The target is an ACR family protein from Xanthomonadales.

Target sequence: MKTWFLAVLVLLAGCANAASPTYTPVTVVLHGQRFSVELATDNAQRQRGLMMRQSLPADHGMLFVFPRTEPQAFWMKNTLIPLDMLYFDAARQLVSMQLSVPPCRADPCPVYPSEGPARYVLELSGGTARRTGVQPGDELKIEGEIGPVR

Starting minibinder sequence: EEEEEEEEEFLNMMDEEMEKNMPLWKKEFKKLKKKKKLGELTEEEASQYRGYKIVIKDYKKGKKMFRV

Folding the sequences together gives this model.
Amino acid sequence: MKTWFLAVLVLLAGCANAASPTYTPVTVVLHGQRFSVELATDNAQRQRGLMMRQSLPADHGMLFVFPRTEPQAFWMKNTLIPLDMLYFDAARQLVSMQLSVPPCRADPCPVYPSEGPARYVLELSGGTARRTGVQPGDELKIEGEIGPVR
Amino acid sequence: EEEEEEEEEFLNMMDEEMEKNMPLWKKEFKKLKKKKKLGELTEEEASQYRGYKIVIKDYKKGKKMFRV
């Protein structure tokens, strides 16, 4: 007598997530356009920024988040592609832009200021802001978790 | 621990890059300040003047605020 054993394979849920921290996707919406973003929420991440990137997808960028709202200045040291820099206040409204900022080719690297206190800075591939049609006063909408800002 | 050491080395490298640029930024700022007193700044030069003022002020405060 041979009975069919349904082997209920209990998958051992012991798959340890030993992987390094994974980035939770964050999306921003600006002027009706969606962008996936990497976050820069601490000093080391903000200083590294988009250095050494050889390309940046047209729908991807980096969102810099600061612990305080104050005038910001960015440079293009070790940055290989042109970028748009979009500065947002604490209410997430666009206050000023630096458009199609070129790579720094030699010291001194120029600096590119916000035209007022900024809490958030969005860096996109150069030319994206013009294609998107953003204007001062436009709101940045953030979808996903930013996490701690230091 | 190894990740913290790599981050510290990066931040030290960035400090060195800032130290290299700071004298050059101060020199450019001085030129722009003279032009500002004469009412001769272009819009681009006025932006550069404000940018250098921010980074020089932050450097004096020991802030690591230079971003890419």

All structures and outcomes here are computed, and none has been confirmed by experiment.

In round 1, S47V+F66L appears neutral for predicted binding, so the starting design remains the current lead. Valine on the binder's second helix rests against target P113, which serine only grazes. In the binder's terminal loop, residue 66 moves from target W75 to A73 and F74, plausibly trading one nonpolar contact for a comparable one.

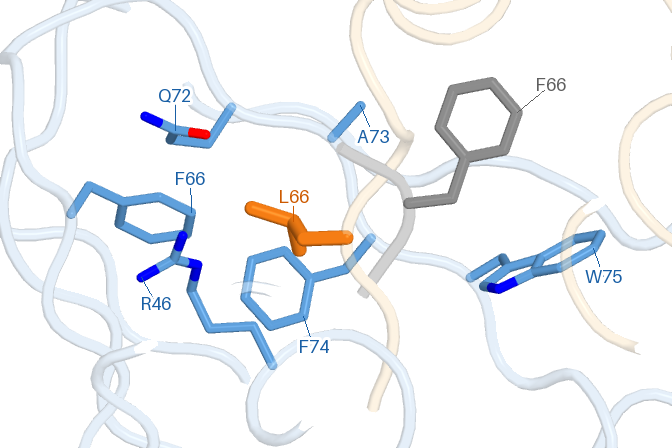
Binder F66L near target A73, F74 and W75, with the old side chain gray, the new one orange and target residues blue. The close-ups each come from a single predicted structure, whose polar contacts are dashed; the text follows the consensus of the predictions, so the two can differ.

In round 2, the binder bearing F10H+R50S is predicted to engage the target less tightly than the current lead. F10, on the binder's first helix, lies against target Q47, R48 and M51; the smaller, more polar histidine loses Q47. On the second helix, serine gives up the salt bridge to target E115. Either loss could contribute.

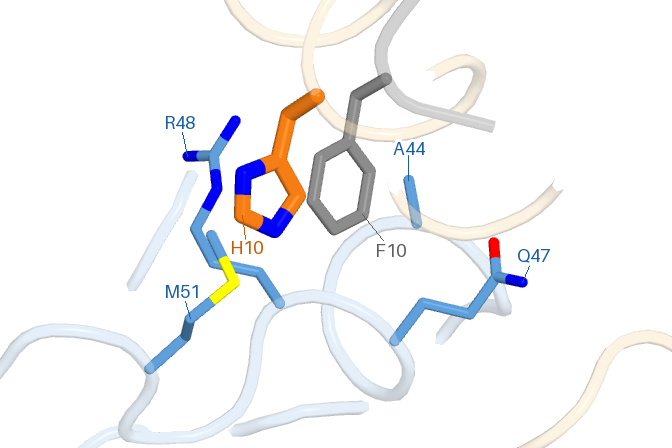
Binder F10H beside target Q47, R48 and M51.

In round 3's L11I+N21F variant, the modelled interaction is weakened. Both sites are on the first helix. Isoleucine keeps leucine's contact with target A44. Phenylalanine reaches target W75, D107 and P108 but cannot reproduce asparagine's hydrogen bond to the target C109 backbone, which seems the likelier cost.

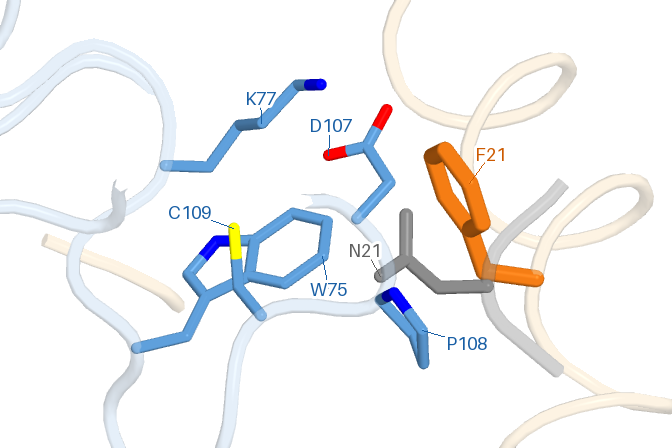
Binder N21F beside target W75, D107, P108 and C109.

Round 4 tries E17M+G51F: predicted binding deteriorates sharply versus the current lead. The variant cannot be placed reliably, so its contacts are unknown. Methionine lacks the charge that pairs binder E17 with target K77. Binder G51, on the second helix, sits close to target A73, V111 and P113, where a large ring may not fit.

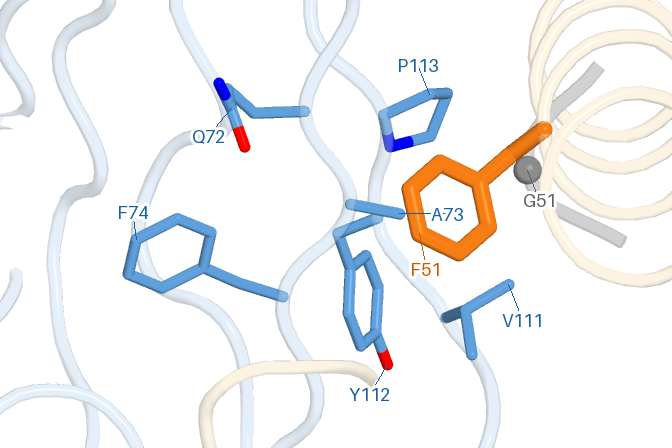
Binder G51F laid onto the earlier design's pose, near target A73, V111 and P113.

In round 5, N21H+R67P appears to boost predicted binding, and both substitutions enter the current lead. Histidine preserves the hydrogen bond to the target C109 backbone while extending its packing from target W75 to D107, P108 and C109. Proline removes a positive charge beside target R46, yet retains contact with target R46, F64, F66 and F74 and the backbone hydrogen bond with W75. Fuller packing and reduced repulsion may both help.

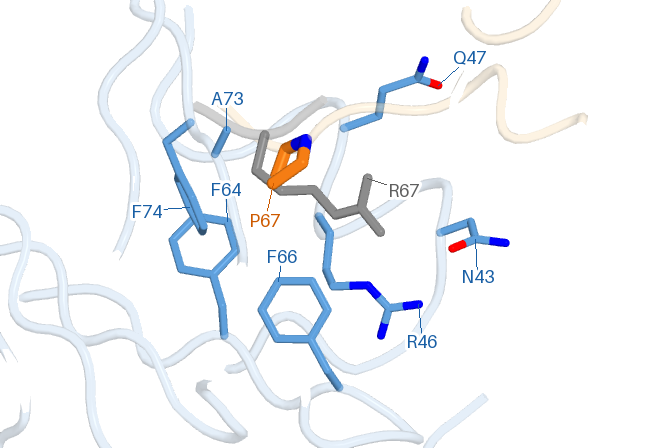
Binder R67P among target R46, F64, F66 and F74.

In round 6, the binder bearing Q48W+F66I is predicted to engage the target more tightly than the current lead, and replaces it. On the second helix, glutamine hardly reaches the target, whereas tryptophan lies against target P110 and Y112. Isoleucine keeps a backbone hydrogen bond to target W75 and packs against that residue too. Both probably bury more nonpolar surface, though their effects cannot be separated.

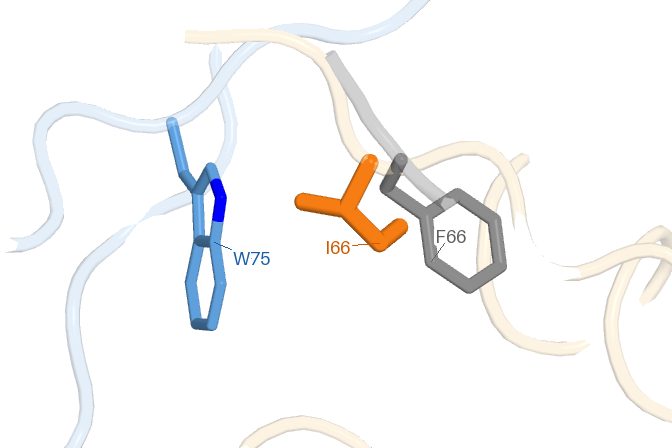
Binder F66I beside target W75.

In round 7's E17H+P67W variant, the modelled interaction is preserved, and the current lead stands. Histidine still touches target K77 but loses the salt bridge. Tryptophan leaves target F64, reaches N43 and Q47, and adds hydrogen bonds with target Q72 and the A73 backbone. These gains and losses may cancel.

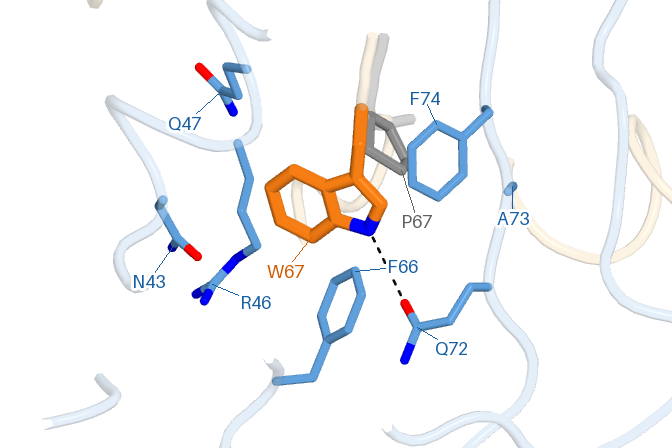
Binder P67W among target N43, R46, Q47, Q72 and F74.

Round 8 tries E17Y+R50Y: predicted binding falls far below that of the current lead. Binder Y17 contacts target W75 and K77 and hydrogen-bonds to D107, while binder Y50 only skims target P113. The salt bridges to target K77 and E115 disappear, as does that between binder K20 and target D107. Losing these charge pairs together may outweigh the new contacts.

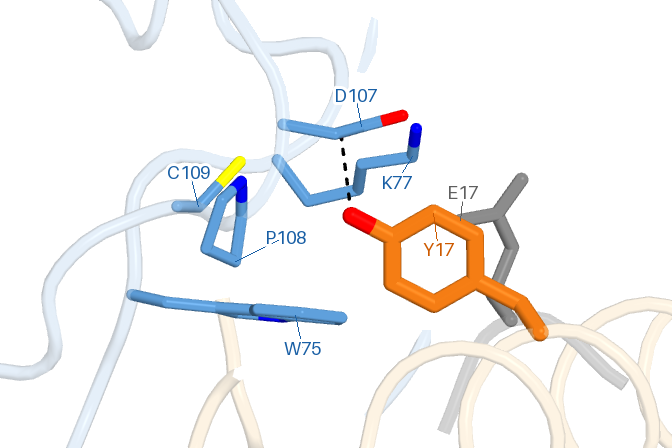
Binder E17Y near target W75, K77 and D107.

In round 9, L24I+G51D appears to compromise predicted binding severely. Isoleucine, on the first helix, meets target P108 as leucine does. Aspartate presses against target P113, and binder R50 loses its salt bridge to target E115. A charged side chain in the space left by glycine probably disturbs the seating of the second helix.

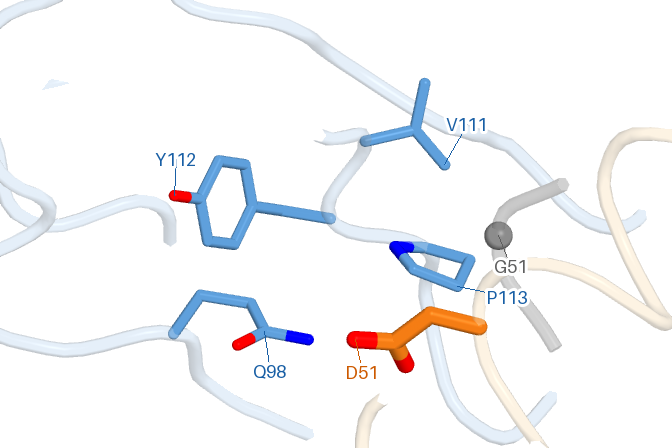
Binder G51D near target Q98, V111 and P113.

In round 10, the binder bearing E7D+V68A is predicted to engage the target about as tightly as the current lead, which is retained. Aspartate, on the first helix, keeps contact with target A44 and gains a salt bridge to target R48. The terminal alanine still touches target M51 and hydrogen-bonds to the R46 backbone, suggesting that valine's extra bulk is dispensable.

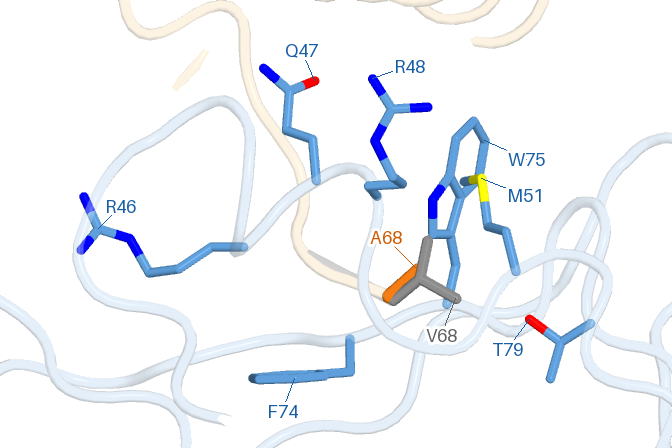
Binder V68A near target R46, M51 and T79.

In round 11's S47P+I54V variant, the modelled interaction is greatly weakened. Proline removes the hydrogen bond that serine makes to target Q98 in the current lead, and may distort the second helix. Farther along that helix, valine falls short of isoleucine's packing against target P71 and A73. Either change could account for the decline.

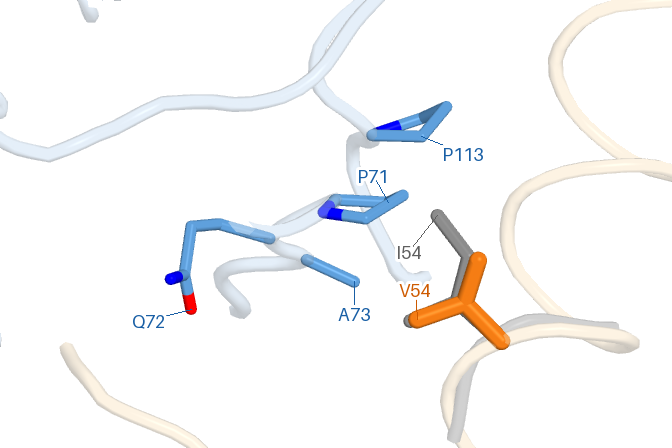
Binder I54V beside target P71, Q72 and A73.

Round 12 tries L11Q+W48L: predicted binding holds steady, and the current lead stays. Glutamine exchanges packing against target A44 for a hydrogen bond to Q47. Leucine keeps contact with target P110 but loses Y112, so a smaller nonpolar side chain may suffice at binder position 48.

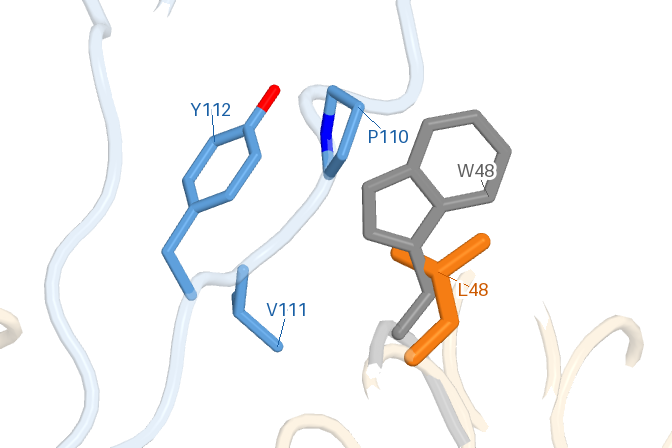
Binder W48L beside target P110, V111 and Y112.

In round 13, R50K+K63D appears neutral for predicted binding and is not carried forward. Lysine maintains the salt bridge to target E115 and adds contact with P113. In the binder's loop, aspartate turns a salt bridge with target E70 into a meeting of like charges. That pairing may matter little, or the added packing may compensate.

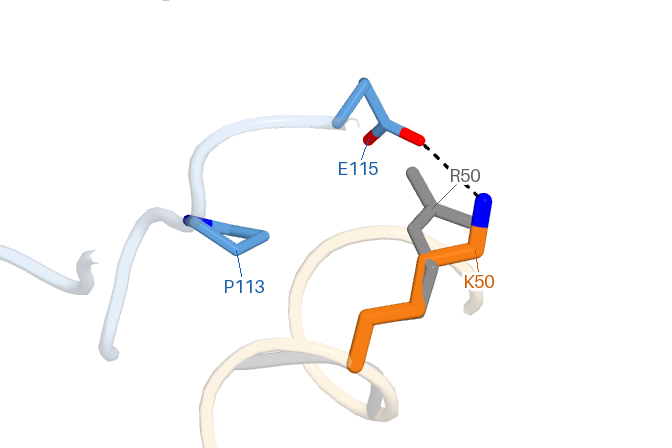
Binder R50K beside target P113 and E115.

In round 14, the binder bearing G51N+K63Y is predicted to engage the target far less tightly than the current lead. Asparagine gains a hydrogen bond to target Q98 and contact with P113, while tyrosine trades the target E70 salt bridge for contact with P71. However, binder F10 loses target R48 and M51, and binder L11 loses target A44. Making room at position 51 may displace the whole binder.

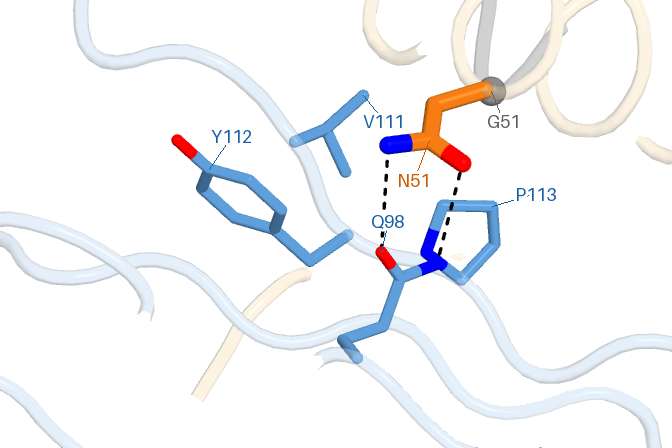
Binder G51N near target Q98 and P113, with the old binder laid onto the new pose.

In round 15's F10Q+I66Q variant, the modelled interaction is weakened. Binder Q10 keeps contact with target R48 but loses Q47 and M51. Binder Q66 gives up both the packing and the backbone hydrogen bond with target W75. Flexible, polar glutamine seems a poor replacement for these nonpolar contacts, although neither substitution is tested alone.

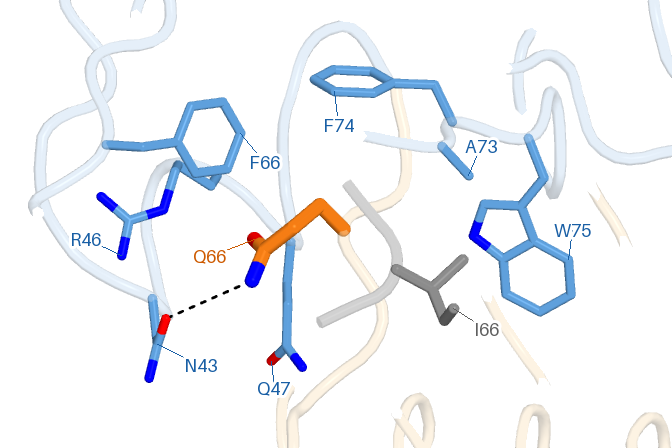
Binder I66Q near target Q47, A73, F74 and W75.

Round 16 tries W25I+W48V: predicted binding deteriorates versus the current lead. Binder W25, on the first helix, rests against target W75 and V111 and hydrogen-bonds to the C109 backbone. Isoleucine has no side-chain donor and scarcely meets the target. Valine keeps contact with target P110, as the tolerated leucine does in round 12, so W25I is the likelier cause.

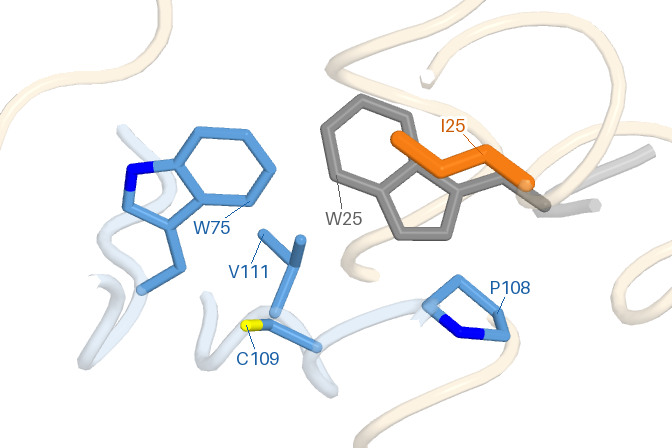
Binder W25I near target W75, C109 and V111.

In round 17, L11M+S47F appears to compromise predicted binding. Methionine retains contact with target A44. Phenylalanine replaces the hydrogen bond to target Q98 with packing against Q98, Y112 and P113, while binder Y52 loses target P110. Crowding is possible, but the contacts do not clearly explain the result.

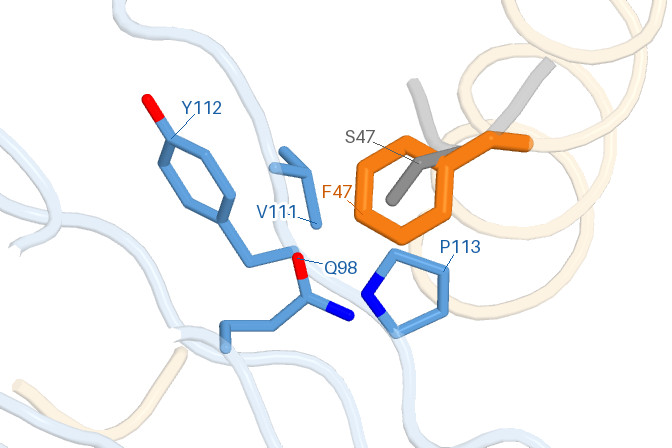
Binder S47F beside target Q98, Y112 and P113.

In round 18, the binder bearing S47A+R50L is predicted to engage the target about as tightly as the current lead, which stays in place. The hydrogen bond to target Q98 and the salt bridge to E115 are both lost. Leucine instead lies against target P113 and E115, suggesting that packing can stand in for these polar contacts.

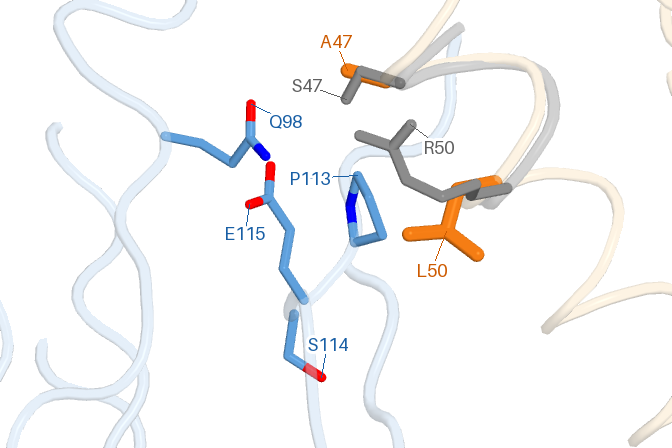
Binder S47A+R50L near target Q98, P113 and E115.

The best design overall is the one from round 6, carrying N21H+Q48W+F66I+R67P. It is predicted to bind better than the start, and its interface is modelled with confidence.

Final sequence: EEEEEEEEEFLNMMDEEMEKHMPLWKKEFKKLKKKKKLGELTEEEASWYRGYKIVIKDYKKGKKMIPV

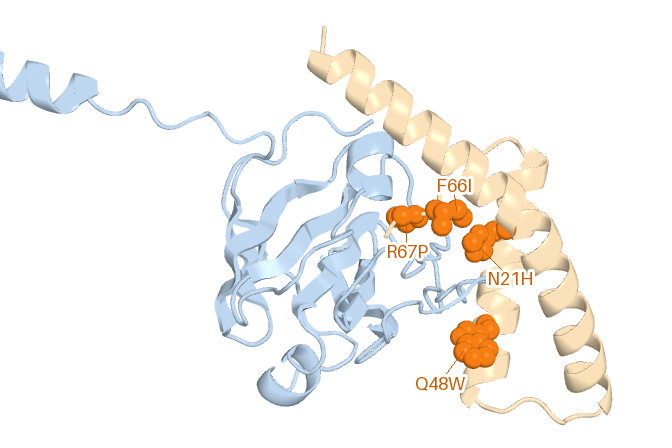
The final complex, with the target pale blue, the binder pale orange and side chains that differ from the start as orange spheres.

The predictions favor a binder that surrounds target W75 and follows the target loop from D107 to P113. On the binder's first helix, H21 and W25 combine ring packing with hydrogen bonds to the target C109 backbone, and F10 covers target Q47, R48 and M51. On the second helix, the favored pattern is a small residue at 47, a sizeable nonpolar one at 48, glycine at 51 and isoleucine at 54. Binder position 50 accepts either a positive charge or leucine. In the binder's terminal loop, the predictions favor a nonpolar residue at 66 and an uncharged one at 67, beside target R46, with backbone hydrogen bonding to target W75 intact. Binder positions 7, 63 and 68 appear more forgiving.

The clearest thing to avoid is a bulky or polar replacement for binder G51, since every variant carrying one fares far worse in the predictions. Because substitutions come in pairs, the other warnings are more tentative: losing the hydrogen-bond donors at binder positions 21 and 25, making 10 or 66 polar, placing proline or phenylalanine at 47, shortening 54, or removing the salt bridges of 17 and 50 together.